# Side-chain swaps in a minibinder against a Paracoccaceae deaminase

The target is a deaminase from Paracoccaceae.

Target sequence: MLPEVHVFIAMSLDGYIADTGGGLDWLVMLPAPDDEDHGYAAFYERVDCLLIGANTFRSLLGYRDWPYDKPVTVLSASLSERDVPPALRGRVTILDATPEAALTLLARDGAKRVYLDGGQLVSSCLRDGLVQRMTLTRLPVLLGSGIPLFTDPGPQYMIHLDTRSWPHGFVQSVYQVIP

Starting minibinder: GGWWVFRLLLRKFRKSKLTPEERRVLDEYEAANREAVREIERVYREGVRRGDEALRRAMERFFRAARPIYRKLKRP

Computed backbone of the complex, before any changes:
Amino acid sequence: MLPEVHVFIAMSLDGYIADTGGGLDWLVMLPAPDDEDHGYAAFYERVDCLLIGANTFRSLLGYRDWPYDKPVTVLSASLSERDVPPALRGRVTILDATPEAALTLLARDGAKRVYLDGGQLVSSCLRDGLVQRMTLTRLPVLLGSGIPLFTDPGPQYMIHLDTRSWPHGFVQSVYQVIP
Amino acid sequence: GGWWVFRLLLRKFRKSKLTPEERRVLDEYEAANREAVREIERVYREGVRRGDEALRRAMERFFRAARPIYRKLKRP
Repeated sequence: MLPEVHVFIAMSLDGYIADTGGGLDWLVMLPAPDDEDHGYAAFYERVDCLLIGANTFRSLLGYRDWPYDKPVTVLSASLSERDVPPALRGRVTILDATPEAALTLLARDGAKRVYLDGGQLVSSCLRDGLVQRMTLTRLPVLLGSGIPLFTDPGPQYMIHLDTRSWPHGFVQSVYQVIP
Repeated sequence: GGWWVFRLLLRKFRKSKLTPEERRVLDEYEAANREAVREIERVYREGVRRGDEALRRAMERFFRAARPIYRKLKRP
């Protein structure tokens, strides 16, 4: 029995989730109302835990603070628990497993909904039929190069559930993935 | 992902004990963001005008204010 896997991610108009170094400084250059979260709090509230890739984990360690207050599993064959800073011990787990095996373990531990993040991991999970829903937010910026959201996800067909736009240029669409 | 990581990190930075320099950088960023949003929303409501100077100036101020805040979110 596998949990529901949901993607909630923003991208440049041309499909990138980070600059070539994995950085997010281009996002800082986008004005947005302080009190508009584009549905994130409601989404995050229903998530039991996160599953992210090693590159995402390394990028997040470059910031002074850790963004998440729910358990995070990092998929990596090369990282180990010693790579987890002491402040994150007990909150971040390194796991050397396939995405499906990782999701099986998370479901066994009671997870019903997993927040999936990281471009290569998202594409891998899409290829394996493991993703149920994606909330994709297009931003009013062309990045030109960077880490793409999708790398060889295969053909994936979806049901469009909703689209919303905001005056500050964000356009958000929700898709259910057809297995 | 990314956008909400940025927003969560900014929220944590705002709530932390800030040096006077960090407080000044944050205050300028937040003021510039509010001004840019206000002008964007005005143009959206009223329609785009060629050469809208107030929006252009607000965006220039926002870009100048936004660059320093990102550095403050990174680990030294």

All structures and binding effects described here are computed, and none has been measured.

1. The first mutant carries L8R and F13M, both in binder helix 1. The predicted verdict is a severely impaired binder. In the starting template, L8 rests on target Y40 and P67, and F13 on target R64. The mutant has no reliable pose. A charged arginine probably suits the two rings poorly, though either swap could be responsible.

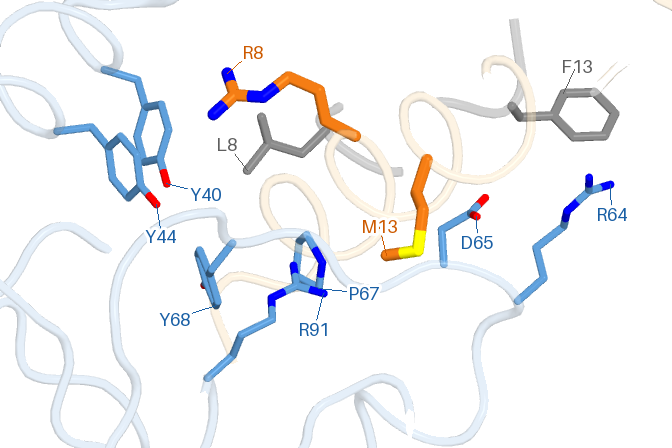
L8R and F13M overlaid on the template's pose near target Y40, R64 and P67, with old side chains gray, new ones orange and target residues blue. Here and below, any dashes link polar atoms that lie close in one sampled model; the text goes by what most predictions agree on, which may be fewer bonds.

2. With L9D in helix 1 and M59V in helix 3, the mutant is predicted to fall far below the template. L9 lies against target Y63, D65 and P67, and M59 against target P31. No dependable placement emerges, but aspartate would bring a negative charge beside target D65, and valine has less reach than methionine.

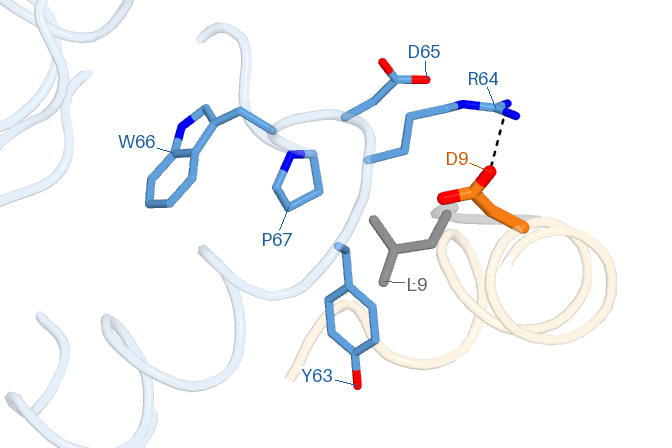
L9D beside target Y63, D65 and P67.

3. L8S with F62M is a large predicted loss for binding. L8 covers target Y40 and P67, while F62, in helix 3, covers target M29, L30 and P31. The mutant's position is uncertain. Small, polar serine and flexible methionine may both cover these nonpolar surfaces less well.

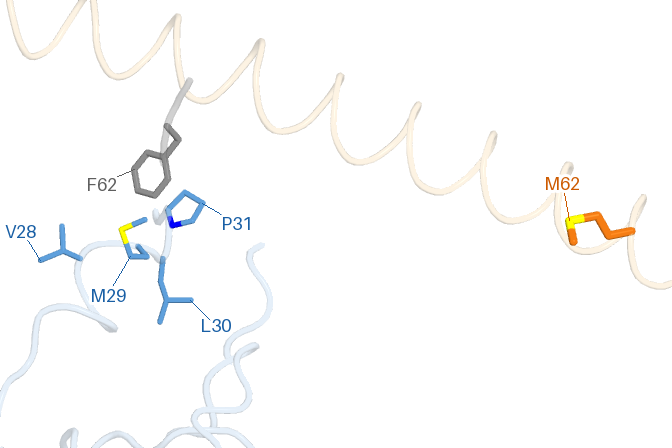
F62M overlaid on the template's pose at target M29, L30 and P31.

4. For R7Q, in helix 1, the predicted verdict is an improved binder. Arginine makes a salt bridge with target D34 and a hydrogen bond to the backbone of target P33, whereas neutral glutamine holds no lasting contact. Elsewhere, binder I40 gains target H168 and binder V5 loses target P67. These changes do not readily explain the gain. R7Q joins the template.

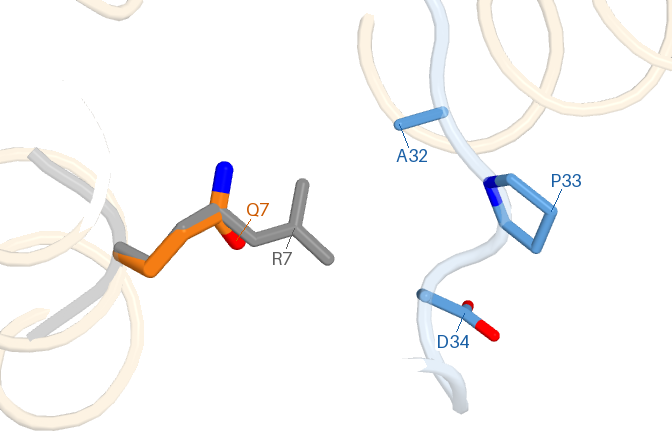
R7Q near target P33 and D34.

5. The mutant combining R14K in helix 1 with Y70F in helix 3 is expected to underperform the template badly. R14 has no stable partner on the target. Y70 sits against target L24, D25, V28 and Y63, hydrogen-bonding to Y63 and the L24 backbone. Phenylalanine lacks the hydroxyl for those bonds, but without a trustworthy pose the cause stays open.

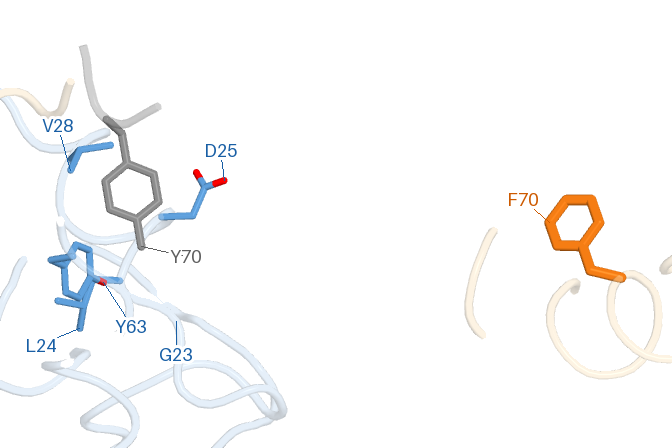
Y70F overlaid on the template's pose near target L24, D25, V28 and Y63.

6. L8V with R67I is a heavy predicted loss. In this template L8 reaches target Y40, P67 and Y68, while the shorter valine reaches only P67. In helix 3, isoleucine keeps arginine's contact with target M29. New contacts from binder W4, V5 and F6 do not compensate. All three mutants lacking L8 fare poorly, suggesting that leucine's nonpolar reach matters, although each carries a second swap.

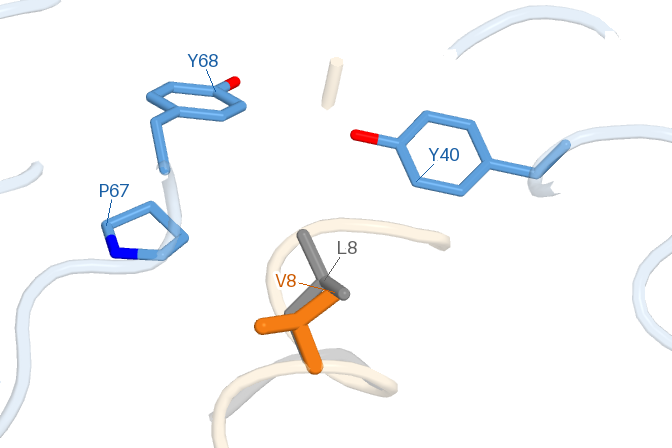
L8V facing target Y40, P67 and Y68.

7. For Y70F alone, the predicted verdict is an impaired binder. The ring still meets target L24, D25, V28 and Y63, but both hydrogen bonds disappear. The hydroxyl therefore appears useful in this template.

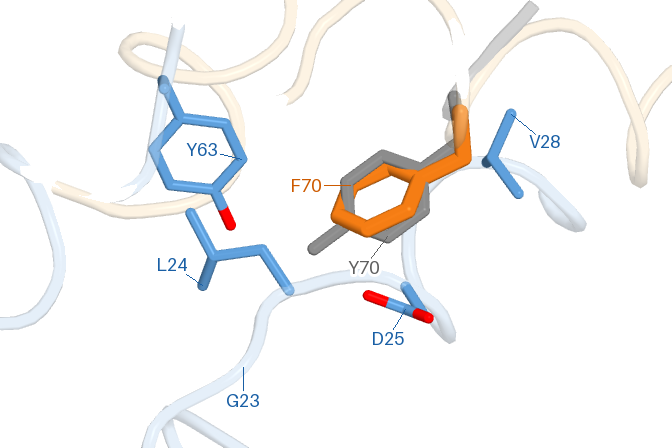
Y70F among target L24, D25, V28 and Y63.

8. With W4L in helix 1 and K74F in the C-terminal loop, the mutant is predicted to trail the template by a wide margin. W4 spans target F8, I9, A10, Y40 and T137 and hydrogen-bonds to the backbone of target D37. K74 leans on target Y63. The mutant cannot be placed reliably, and one plausible reason is that leucine is too small to replace a broad aromatic ring.

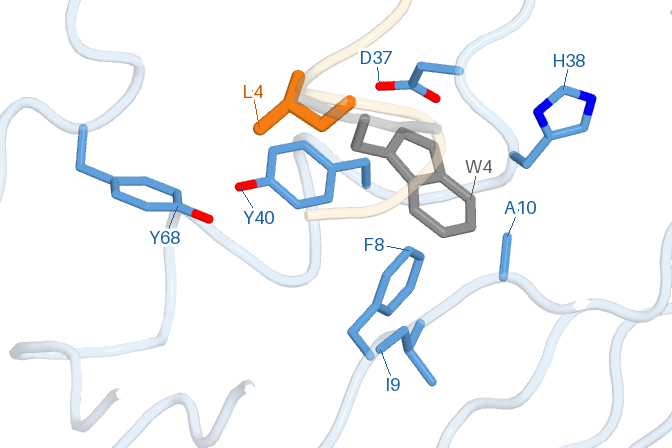
W4L near target F8, I9, A10, D37 and Y40.

9. Y70F with K74N is a large predicted loss. Both original residues touch target Y63, and the mutant finds no convincing pose. Since Y70F alone costs less, shortening lysine to asparagine seems to add to the damage, perhaps by further loosening the hold on that target ring.

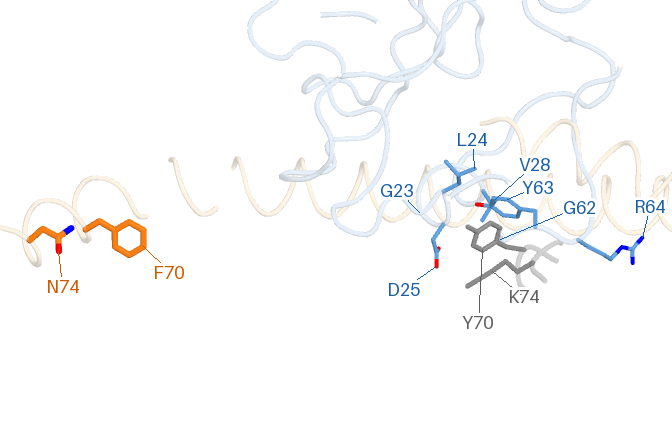
Y70F and K74N overlaid on the template's pose around target D25, V28 and Y63.

10. For L9V and K72P, the predicted verdict is a greatly impaired binder. L9 contacts target Y63, D65 and P67, while K72, late in helix 3, only grazes target R64. The resulting complex is uncertain. Valine may fall short of leucine's partners, and proline may distort the helix.

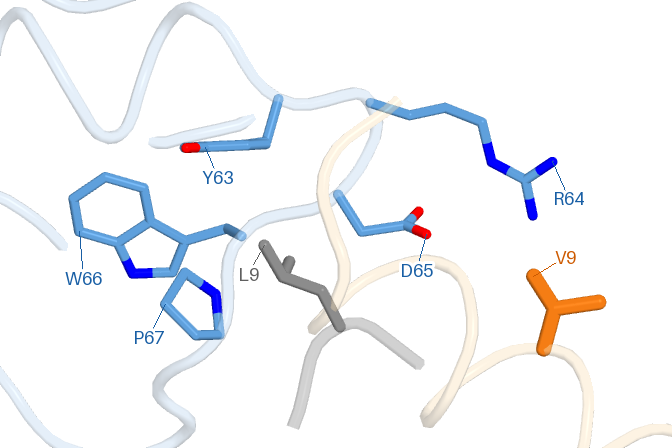
L9V overlaid on the template's pose at target Y63, D65 and P67.

11. The mutant with G1N and R67V is expected to rank far below the template. N-terminal G1 hydrogen-bonds through its backbone to target D117, and R67 lies on target M29. No credible pose results. A side chain could crowd the binder's tip, and valine favors helices less than arginine does, but the two effects cannot be separated.

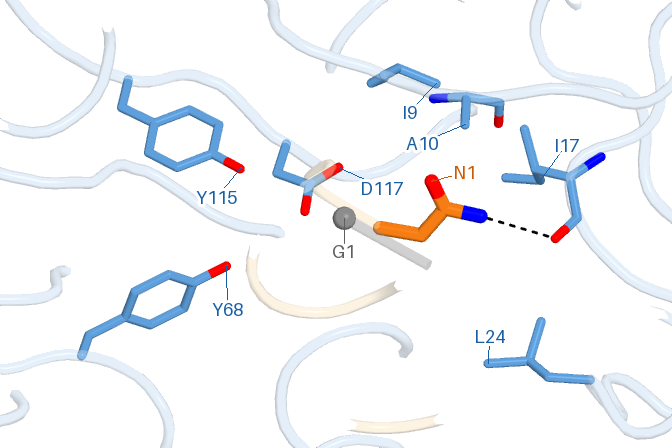
G1N near target Y115 and D117.

12. Y70F with K72L is a predicted gain for binding. F70 keeps only target D25 and V28, and L72, like the lysine, merely brushes target R64. Binder V5 gains target P67 and binder F6 gains target L27, while binder E22 loses its salt bridge to target R64 and binder A66 loses target M29. Because Y70F alone does worse on the same template, K72L appears to make the difference. The contacts do not show how, though leucine might steady the helix. Both swaps enter the template.

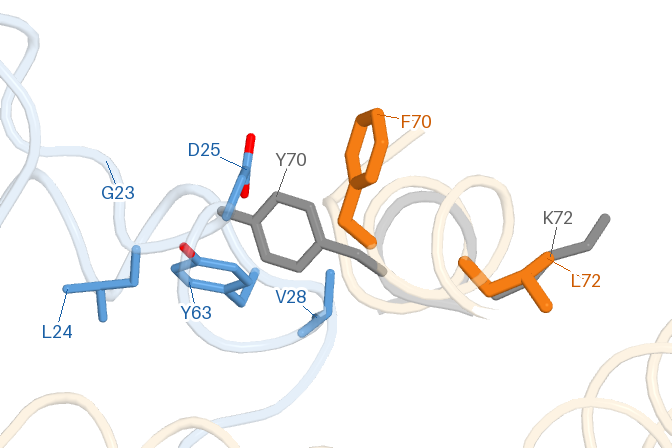
Y70F and K72L, with target L24, D25, V28 and Y63.

13. For W4F and F70Y, the predicted verdict is a roughly equivalent binder. F4 retains target F8, A10, Y40 and T137 and adds target H38, but loses target I9 and the bond to target D37. Y70 recovers target L24 and Y63, with a hydrogen bond to the latter. A smaller aromatic seems workable at position 4, although the swaps may offset each other. Neither is kept.

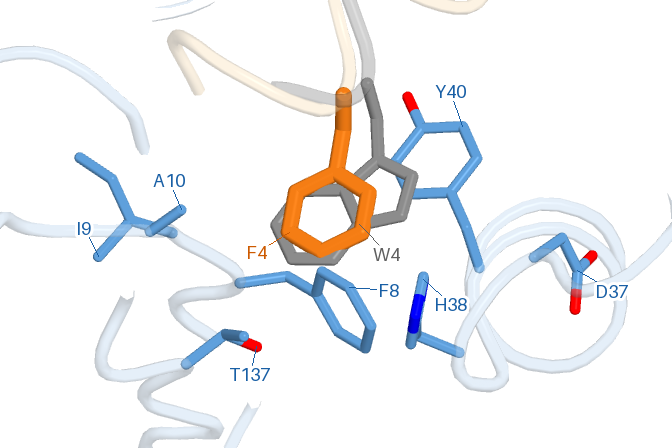
W4F among target F8, A10, H38, Y40 and T137.

14. With F13Y and R75Q, the mutant is predicted to about match the template, which stays unchanged. Tyrosine lies on target R64 as phenylalanine does. In the C-terminal loop, glutamine keeps hydrogen bonds to the backbone of target G62 and Y63, loses the one to target L61, and settles against target G62, Y63 and R64. A neutral polar residue can apparently do much of arginine's job here.

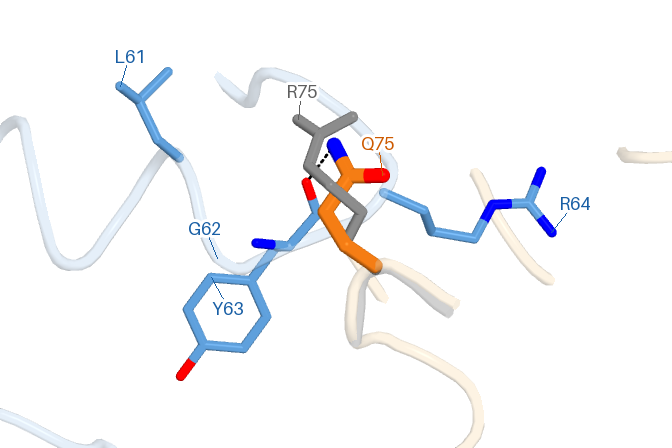
R75Q along target L61, G62, Y63 and R64.

15. K74L is essentially neutral for predicted binding and is not adopted. In this template lysine touches target Y63 and forms a salt bridge with target D25. Leucine preserves only the contact with Y63, suggesting that the charge is dispensable.

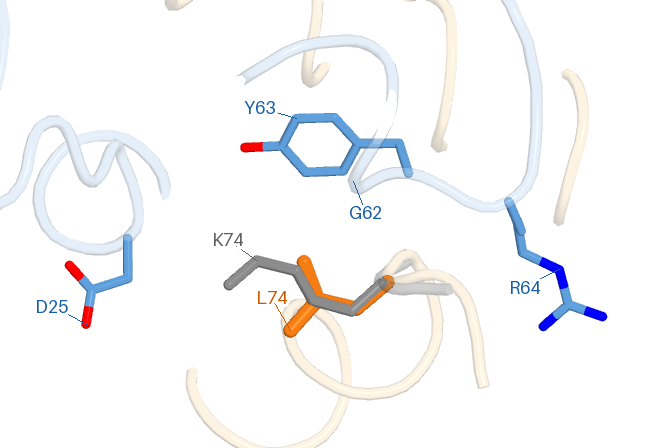
K74L near target D25 and Y63.

16. For K12P and F70L, the predicted verdict is an impaired binder. K12, in helix 1, lies along target D65 and hydrogen-bonds to the backbone of target W66. Proline loses the bond and scarcely reaches D65, whereas L70 still meets target D25 and V28. The helix-disrupting proline is the likelier cause, though it is not tested alone.

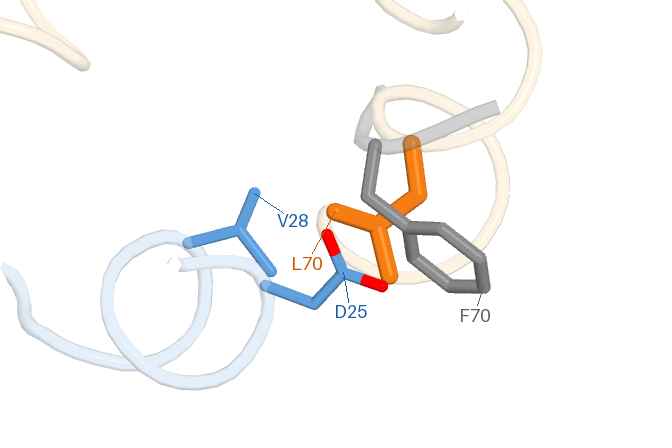
F70L against target D25 and V28.

17. The mutant carrying F63N and R75L is expected to underperform the template severely. F63, in helix 3, rests on target M29, and R75 bonds to the backbone of target L61, G62 and Y63. The pose becomes unreliable. Each swap plausibly mismatches its site, since asparagine is polar beside a methionine and leucine's side chain cannot hydrogen-bond.

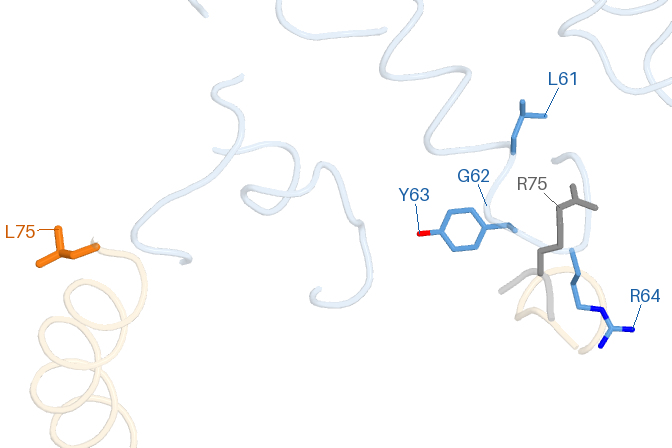
R75L overlaid on the template's pose along target L61, G62 and Y63.

18. Q7R with A54P is a predicted gain for binding. Arginine restores the salt bridge to target D34, which glutamine lacks. Position 54, in helix 3, has no persistent target contact before or after, and binder Y29 gains a hydrogen bond to the backbone of target V28. The salt bridge may help, but removing R7 was favorable earlier, so neither swap can take the credit. Both are kept.

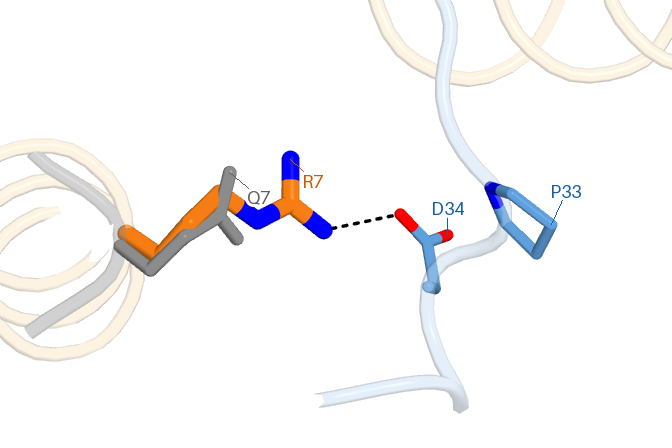
Q7R near target P33 and D34.

The best design is this last mutant. It differs from the start by A54P, Y70F and K72L, has a confidently modelled interface, and is predicted to bind far better.

Final sequence: GGWWVFRLLLRKFRKSKLTPEERRVLDEYEAANREAVREIERVYREGVRRGDEPLRRAMERFFRAARPIFRLLKRP

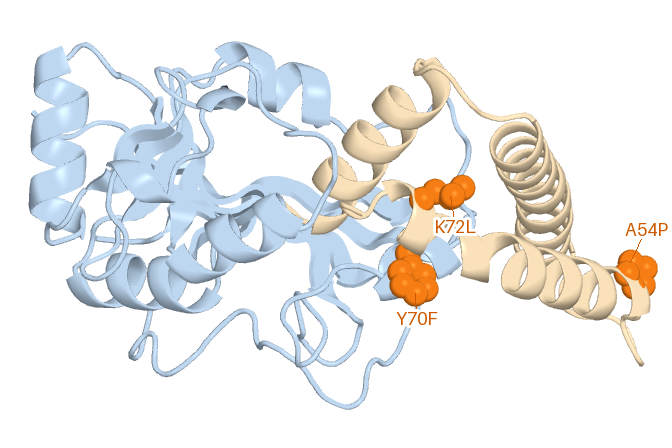
The final complex, with the target pale blue, the binder pale orange and side chains that differ from the start as orange spheres.

Against this target, the predictions favor a largely nonpolar face on binder helix 1. Position 4 suits an aromatic ring against target F8, A10 and Y40. Leucines at 8 and 9 cover target Y40, Y63 and P67, and an aromatic at 13 lies on target R64. Binder G1 contributes backbone hydrogen bonds, and K12 reaches target D65 and W66.

On binder helix 3, the predictions favor large hydrophobic residues at 59, 62 and 63 over target M29 to P31, phenylalanine or tyrosine at 70 against target D25 and V28, and leucine at 72. In the binder's tail, lysine or leucine serves at 74, and arginine or glutamine at 75 can bond to the target backbone. The value of the salt bridge from binder position 7 to target D34 appears to depend on context.

The predictions disfavor shorter or polar replacements for binder L8 and L9, loss of the rings at 4, 62 and 63, a side chain at 1, leucine at 75, and proline at 12 or 72, although proline at 54 is accommodated. These cautions come from paired swaps, so each is less certain for its position alone.